Side-chain chemistry of a minibinder against a Symmachiella protein

A surface that mixes nonpolar side chains with charged ones poses a double problem: a binder has to cover the oily parts without stranding a charge away from water or a partner. The site considered here, on the carboxypeptidase regulatory-like domain-containing protein from Symmachiella, is such a surface, built mostly from loops and strands.

Target sequence: MFSGLNRLLLSCIAMILVSGCGSSDQPELGQVDGTITMDNAPLAGVEVLFGPKGARSSAGYTDQEGHYTLYYLAGVEGAVLGEHRVEVRTPIEDESDPETEANFVENIPPKYNSQSELTAVVEAGDNTFDFNLESQ

Starting binder, a helical design of 74 residues: NIDYENLTIPEFVLYFEKAVSEGKSDEVYDKLFRNKRKRGKKAAKELLANYKFMTDRKQKRVFLKFYKKYLEDL

This is the structural model for those sequences.
């Protein structure tokens, strides 16, 4: 398994921003959950995205009560530590279908997604971030 | 050369997303899936499970086109 350590180190040189974090092949993650509301009512069925600078983003989906949990990968909860740009947006069911994408309408205001003003700082351990959006 | 048999899941996902978004879909299929029927089925399931946690919509679109073209019948 570790007979390829020199190859991993050489590959890490080519992927400078990913290598050197922690003792494993994955970065240290903080656990993130929270609630999304719009005009003080639960906002169900939306994507919540945490995008750090220079590292892989994490995503979650809100339930009927507006609650979300972030995932870094399938089965891997959390988000990398540090400052994140946060987006809240409507999922597209099939991004590969031109008709679906052409008919898609984002009703969440741009200041929460394409022009997001939301931020969060993820720390080691448990993090809770609640966002109350305004439709106007 | 990348040693595909020693990639962790995060490394594999990152490599796949980058290579497919750069238009190297045929190369990725040839290296990771062609002639690797059982391993290819497992890898395809891992990629599909991870799809909903991809955050870049352009990457998601490219992935779905790749999946429909090469992997759906595995």
């Amino acid at each position: 398994m570790f007979s390829g350590l020199n190859r991993l180190l050489l590959s890490c040189i080519a992927m400078i921003l990913v290598s050197g974090c922690g003792s494993s092949d994955q970065p240290e993650l903080g656990q993130v959950d929270g609630t999304i509301t719009m005009d003080n009512a639960p906002l169900a069925g939306v994507e919540v995205l945490f995008g750090p600078k220079g590292a892989r983003s994490s995503a979650g989906y809100t339930d009927q009560e507006g609650h979300y949990t972030l995932y870094y990968l399938a089965g891997v909860e959390g988000a990398v530590l540090g400052e994140h740009r946060v987006e809240v947006r409507t999922p597209i069911e099939d991004e590969s279908d031109p008709e679906t994408e052409a008919n898609f309408v984002e009703n969440i205001p741009p200041k929460y997604n394409s022009q997001s003003e939301l931020t969060a700082v993820v720390e080691a351990g448990d993090n809770t971030f609640d966002f109350n959006l305004e439709s106007q | 050369n990348i040693d595909y048999e020693n990639l962790t899941i995060p490394e594999f996902v990152l490599y796949f997303e980058k290579a497919v978004s750069e238009g190297k879909s045929d190369e990725v299929y040839d290296k990771l899936f062609r002639n690797k029927r059982k391993r290819g089925k497992k890898a395809a399931k891992e990629l599909l499970a991870n799809y909903k946690f991809m955050t870049d919509r352009k990457q998601k679109r490219v992935f779905l086109k790749f999946y429909k073209k090469y992997l759906e019948d595995l």

Every structure and outcome described here is computed from models of the complex, and none is measured. Each trial alters the parent sequence, meaning the best binder so far, and is compared with it.

Trial 1. Changing binder lysine 60 to serine greatly reduces predicted binding. From helix 4, Lys60 forms salt bridges with target Glu47 and Glu95 and lies against the latter. Serine is short and neutral, so it probably cannot replace these interactions, and the variant has no reliable modelled position on the target.

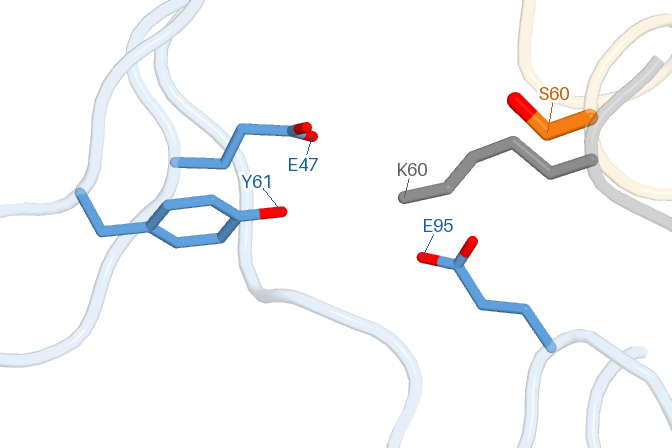
Binder lysine 60 to serine near target Glu47, Tyr61 and Glu95, with the old side chain gray, the new one orange and target residues blue. In every panel, a dashed line is a polar contact in that particular model; the discussion ignores those that don't recur across predictions.

Trial 2. Glutamate 11 to alanine and leucine 14 to glutamate, both in helix 1, are together computed to be highly unfavorable. Binder Glu11 has no consistent partner on the target, and Leu14 only grazes target Arg56. These sparse contacts do not explain why the modelled complex becomes uncertain. Replacing leucine with a charge may disturb the binder's own packing, but neither substitution is tested alone.

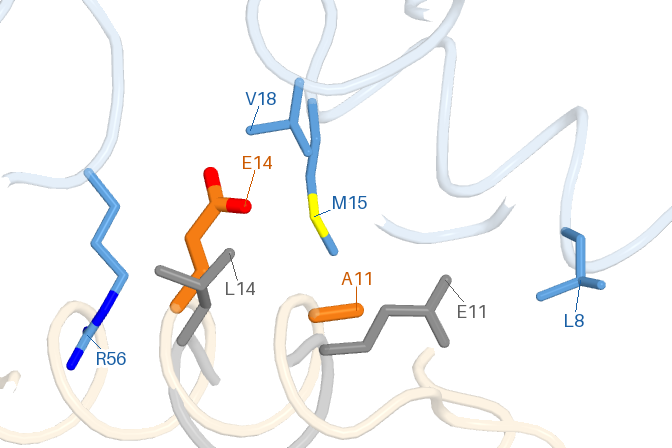
Glutamate 11 to alanine and leucine 14 to glutamate, overlaid on the parent complex, with target Leu8, Met15, Val18 and Arg56.

Trial 3. With aspartate 3 to glycine and lysine 65 to aspartate, predicted binding is weaker. Binder Asp3, in a loop, makes no lasting target contact, while Lys65 in helix 4 just brushes target Ser96. The variant's placement is unclear. A new carboxylate might be repelled by target Asp94 and Glu95, though the glycine could also contribute.

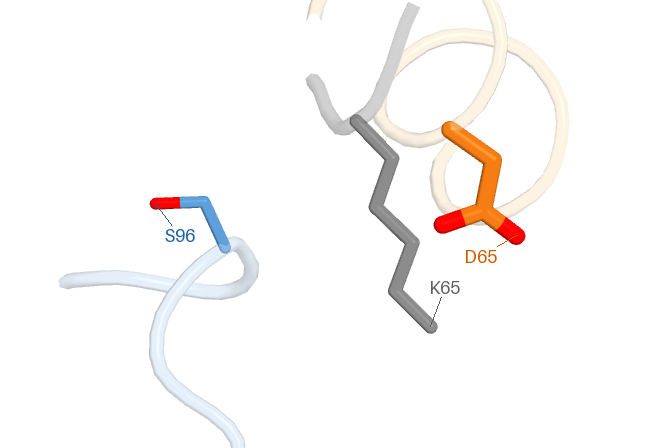
Lysine 65 to aspartate, with target Ser96.

Trial 4. Arginine 57 to glutamate makes predicted binding much weaker. In helix 4, binder Arg57 pairs with target Glu47, donates a hydrogen bond to the Thr90 backbone, and rests against Ile92 and the like-charged Arg89. Glutamate might seem a better neighbor for Arg89, but it cannot donate that hydrogen bond and would face the negative Glu47. That may be why no dependable arrangement emerges.

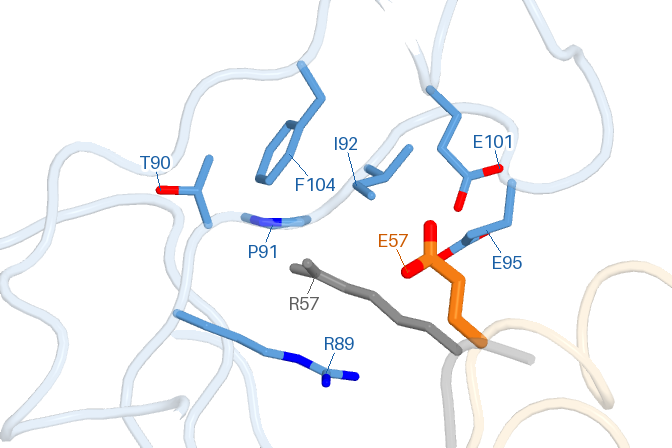
Arginine 57 to glutamate, overlaid on the parent complex, with target Arg89, Thr90, Ile92 and Glu95.

Trial 5. Valine 13 to isoleucine is computed to be unfavorable. Binder Val13, in helix 1, sits against target Leu73. Isoleucine keeps the branched, nonpolar character and adds only a methylene group, yet the docking becomes uncertain. Space may be limited here, although the contacts do not establish a clash.

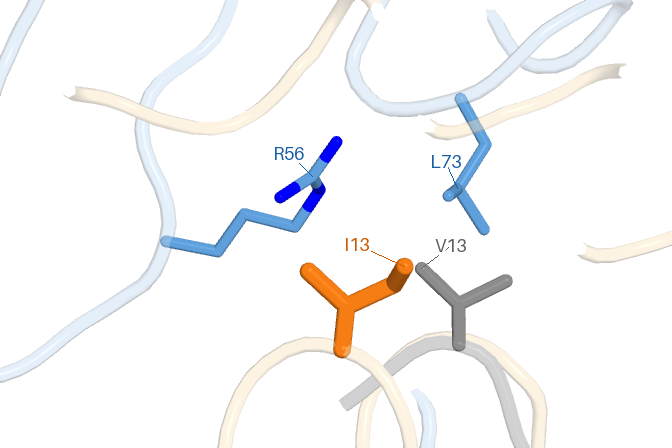
Valine 13 to isoleucine, with target Arg56 and Leu73.

Trial 6. On changing asparagine 50 to leucine, predicted binding is sharply reduced. Binder Asn50 in helix 3 forms a hydrogen bond to the backbone of target Ala74. Leucine is similar in size but has no polar group, so the loss of that bond is a likely reason the variant cannot be placed with confidence.

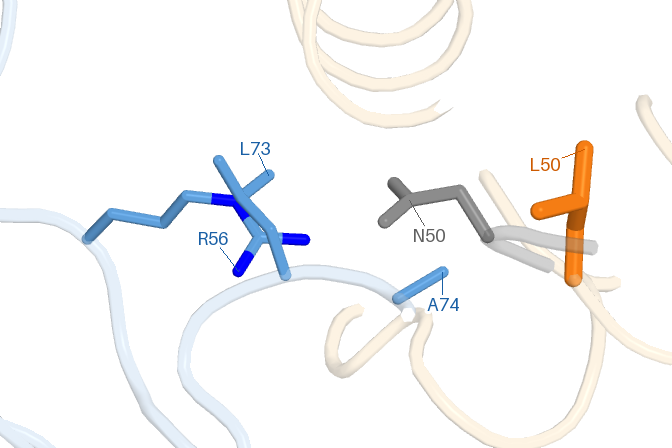
Asparagine 50 to leucine, with target Arg56, Leu73 and Ala74.

Trial 7. Arginine 61 to lysine with leucine 64 to proline gives far weaker predicted binding. Binder Arg61 lies along target Glu95 and forms a salt bridge with Glu101, while binder Leu64 covers target Asp94 and Ser96. No trustworthy contacts can be assigned afterward. Lysine has less reach than arginine, and proline, lacking a backbone amide hydrogen, may distort helix 4. Either could be responsible.

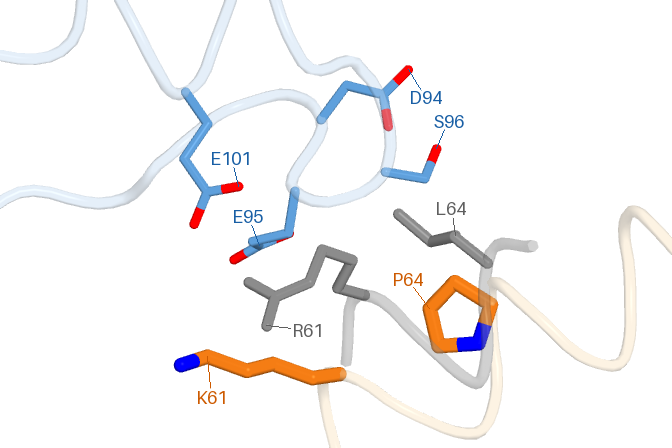
Arginine 61 to lysine and leucine 64 to proline, overlaid on the parent complex, with target Asp94, Glu95, Ser96 and Glu101.

Trial 8. Phenylalanine 53 to methionine, combined with arginine 57 to lysine, is computed to be strongly unfavorable. The ring of binder Phe53, in helix 3, meets target Ala59, Tyr71 and Ala74. Methionine is also nonpolar but more flexible, and lysine keeps the charge of Arg57 without the guanidinium group that can engage target Glu47 and Thr90 at once. The complex is left poorly defined, suggesting that chemical class alone is insufficient at one or both positions.

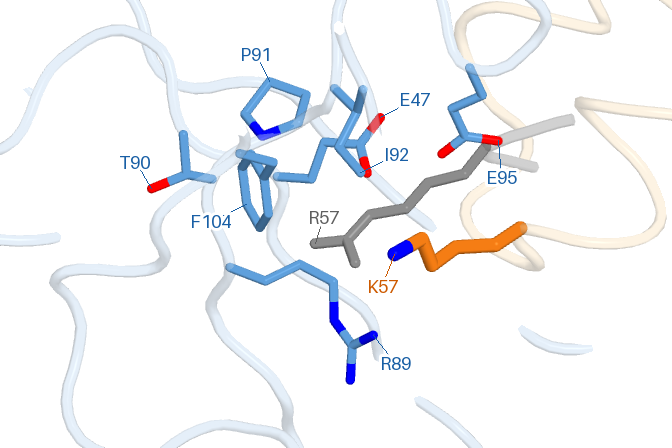
Arginine 57 to lysine, with target Glu47, Arg89, Thr90, Ile92 and Glu95.

Trial 9. After proline 10 to glutamate and arginine 57 to proline, predicted binding is greatly reduced. Binder Pro10 in helix 1 leans on target Leu73, a nonpolar neighbor that offers a carboxylate no partner. Proline at 57 gives up the arginine's salt bridge and hydrogen bond and constrains the backbone. Both substitutions plausibly contribute to the lack of a settled binding mode.

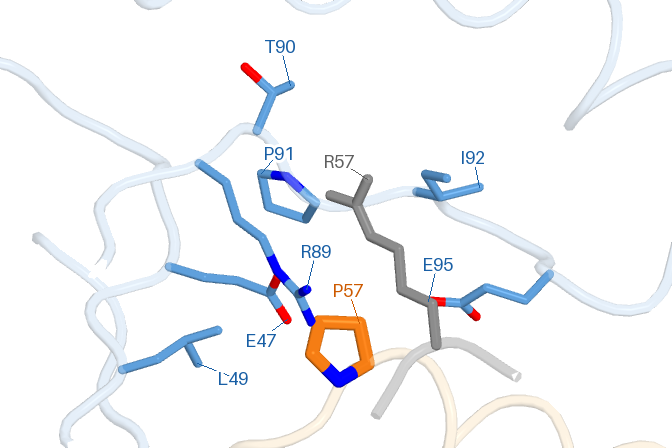
Arginine 57 to proline, overlaid on the parent complex, with target Glu47, Arg89, Thr90 and Ile92.

Trial 10. Lysine 65 to leucine reduces predicted binding. Binder Lys65 has only a glancing contact with target Ser96, which does not account for the variant's uncertain placement. A polar side chain may simply suit this edge of the interface better than a hydrocarbon. The starting design remains the parent sequence.

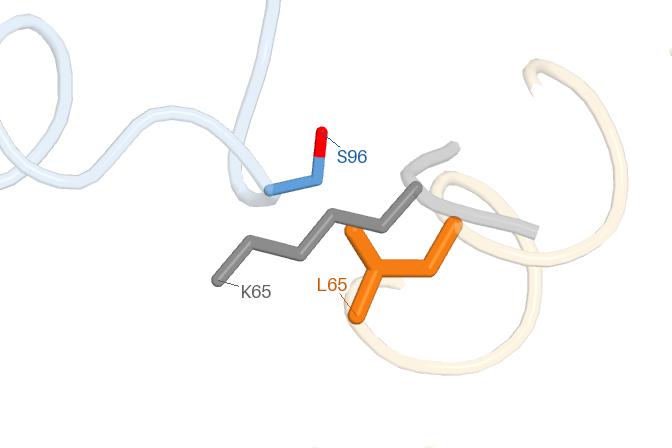
Lysine 65 to leucine, with target Ser96.

Trial 11. With leucine 14 to phenylalanine and phenylalanine 53 to valine, predicted binding is much stronger. Where binder Leu14 scarcely reaches target Arg56, Phe14 lies against Arg56, Tyr72 and Leu73. Binder Val53 keeps the contact with target Tyr71 and exchanges Ala59 and Ala74 for Leu73. Elsewhere, binder Lys60 loses its salt bridge to target Glu95. An aromatic face suits both arginine and nonpolar neighbors, and fuller enclosure of Leu73 may explain the gain, but neither substitution can be credited separately. Both are carried forward in the new parent sequence.

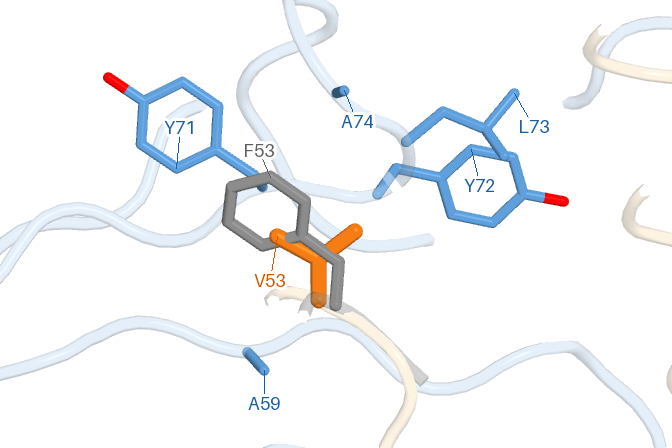
Phenylalanine 53 to valine, with target Ala59, Tyr71, Tyr72, Leu73 and Ala74.

Trial 12. Glutamate 17 to aspartate plus threonine 55 to valine is computed to be very unfavorable. Binder Glu17, in helix 1, forms a salt bridge with target Arg56. In a binder loop, Thr55 touches target Leu49 and Ser57 and makes a backbone hydrogen bond to Arg89. The variant has no convincing fit: aspartate may fall short of Arg56, or losing the threonine hydroxyl may unsettle the loop.

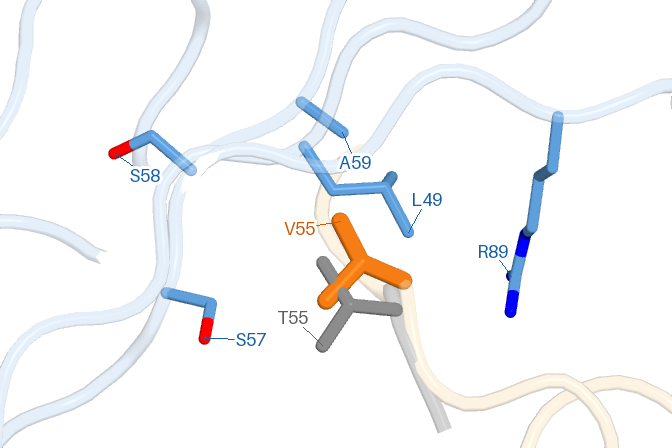
Threonine 55 to valine, overlaid on the parent complex, with target Leu49, Ser57 and Arg89.

Trial 13. Changing lysine 36 to methionine improves predicted binding. Neither side chain at this helix 2 position makes a persistent target contact. The only new feature is that binder Lys60 now lies near the like-charged target Arg89, so the contacts do not explain the gain. An effect within the binder's own fold is possible. Met36 joins the parent sequence.

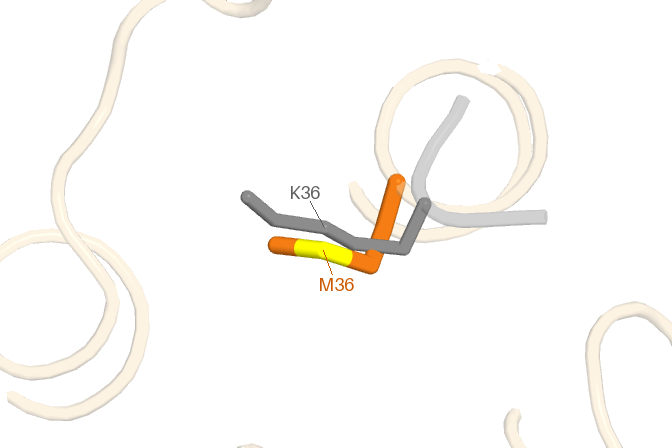
Lysine 36 to methionine, with no target residue close enough to be drawn.

Trial 14. Lysine 60 to glutamate and arginine 61 to phenylalanine leave predicted binding far weaker. In the parent sequence, Lys60 pairs with target Glu47 and Arg61 with target Glu101, and both rest on target Glu95. Removing both positive charges and adding a negative one probably spoils the match with this acidic surface, and no clear docking remains.

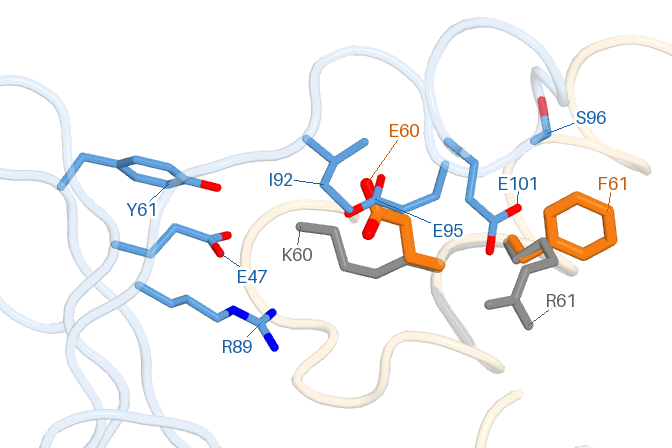
Lysine 60 to glutamate and arginine 61 to phenylalanine, overlaid on the parent complex, with target Glu47, Arg89, Glu95 and Glu101.

Trial 15. For valine 13 to tyrosine with lysine 60 to tyrosine, predicted binding is severely reduced. Binder Val13 now only skims target Arg56 and Leu73, but a large ring may still crowd that space. Tyrosine at 60 cannot keep the salt bridge to target Glu47. The modelled complex is unreliable, and the two effects cannot be separated.

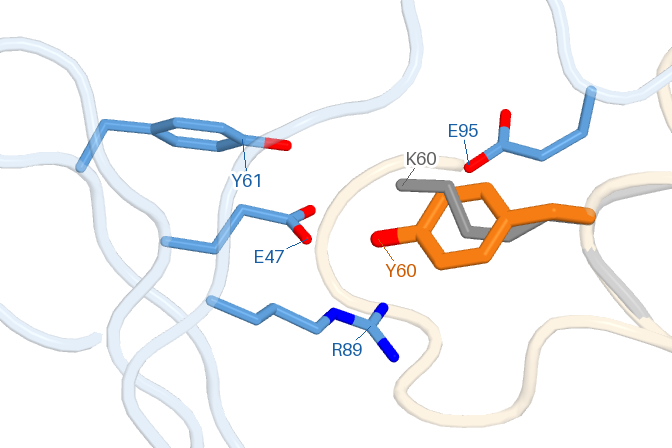
Lysine 60 to tyrosine, overlaid on the parent complex, with target Glu47, Tyr61, Arg89 and Glu95.

Trial 16. Lysine 65 to asparagine leaves predicted binding essentially unchanged. Binder Asn65 brushes target Ser96 just as lysine does, and binder Lys60 regains its salt bridge with target Glu95. Set beside aspartate and leucine, both tried in an earlier parent sequence, this suggests that a polar, nonacidic side chain is enough here. The substitution is not carried forward.

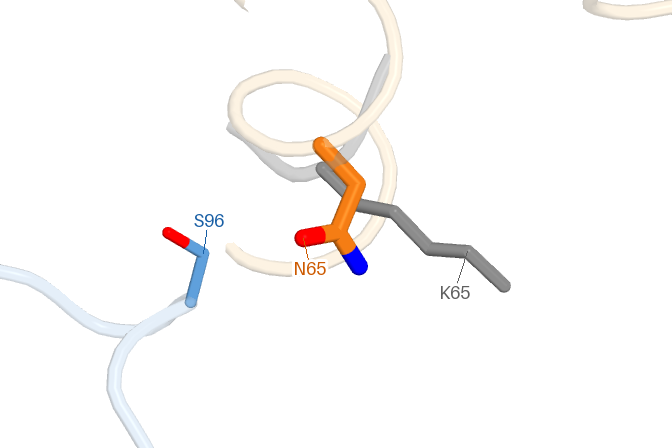
Lysine 65 to asparagine, with target Ser96.

Trial 17. Lysine 18 to arginine together with alanine 49 to isoleucine is computed to be highly unfavorable. Binder position 18, in helix 1, has no regular target contact before or after. In helix 3, Ile49 presses against target Ala74, which Ala49 hardly reaches, and binder Lys60 is no longer close to target Arg89. These apparently helpful changes do not explain the result: added contact need not mean stronger predicted binding.

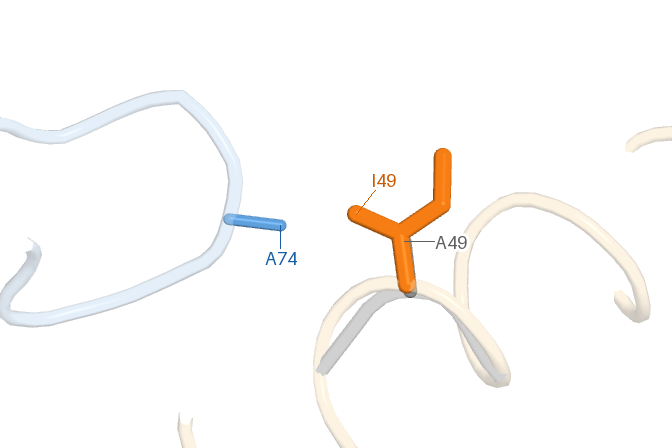
Alanine 49 to isoleucine, with target Ala74.

Trial 18. With glutamate 17 to lysine, predicted binding is much weaker. Binder Glu17 both lies against target Arg56 and forms a salt bridge with it. Lysine presumably turns that attraction into repulsion, and the variant finds no well-defined position on the target.

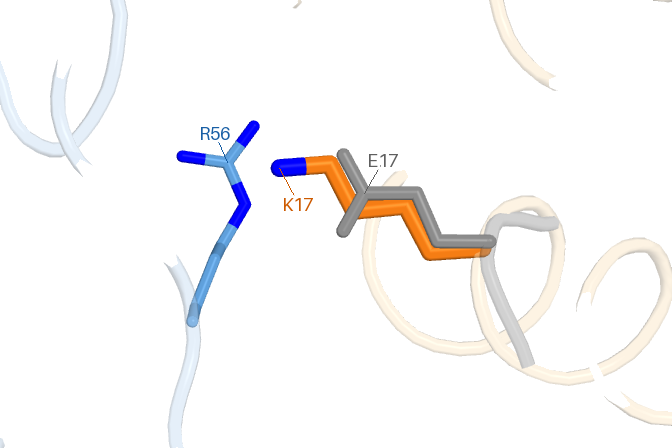
Glutamate 17 to lysine, overlaid on the parent complex, with target Arg56.

The best design overall is the parent sequence established in trial 13. It carries leucine 14 to phenylalanine, lysine 36 to methionine and phenylalanine 53 to valine, and its predicted binding is much stronger than that of the start, with a confidently modelled interface.

Final binder sequence: NIDYENLTIPEFVFYFEKAVSEGKSDEVYDKLFRNMRKRGKKAAKELLANYKVMTDRKQKRVFLKFYKKYLEDL

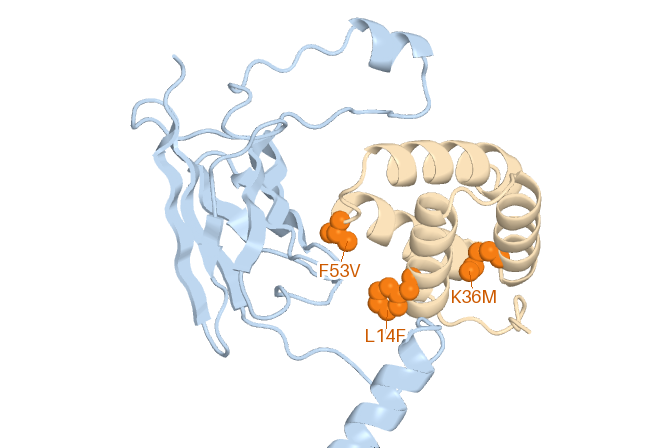
The whole final complex, with the target pale blue, the binder pale orange and the side chains that differ from the start as orange spheres.

Around target Leu73, the predictions favor nonpolar binder side chains: Pro10, a compact Val13, and an aromatic Phe14 paired with a small Val53. Beside that patch they favor polar partners, with binder Glu17 facing target Arg56 and binder Asn50 bonding to the backbone of target Ala74. Binder Tyr51 and the backbones of Lys52 and Thr55 add hydrogen bonds to target Glu95, Tyr61 and Arg89, respectively, although their individual worth is untested.

Along binder helix 4, the predictions favor long, positive side chains. In the final model, binder Arg57, Lys60, Arg61 and Lys68 pair with target Glu95, Glu47, Glu101 and Asp94, respectively, while binder Leu64 covers the adjoining target loop. The evidence is most direct for Arg57 and Lys60, each substituted alone. Away from the interface, binder Met36 is favored for reasons that remain unclear.

The predictions argue against reversing the charge at binder positions 17 or 57, removing it at 60, adding bulk at 13, or placing leucine at 50 or 65. They favor a binder that fits closely around the target's nonpolar loop while supplying partners for the charges and backbone groups nearby.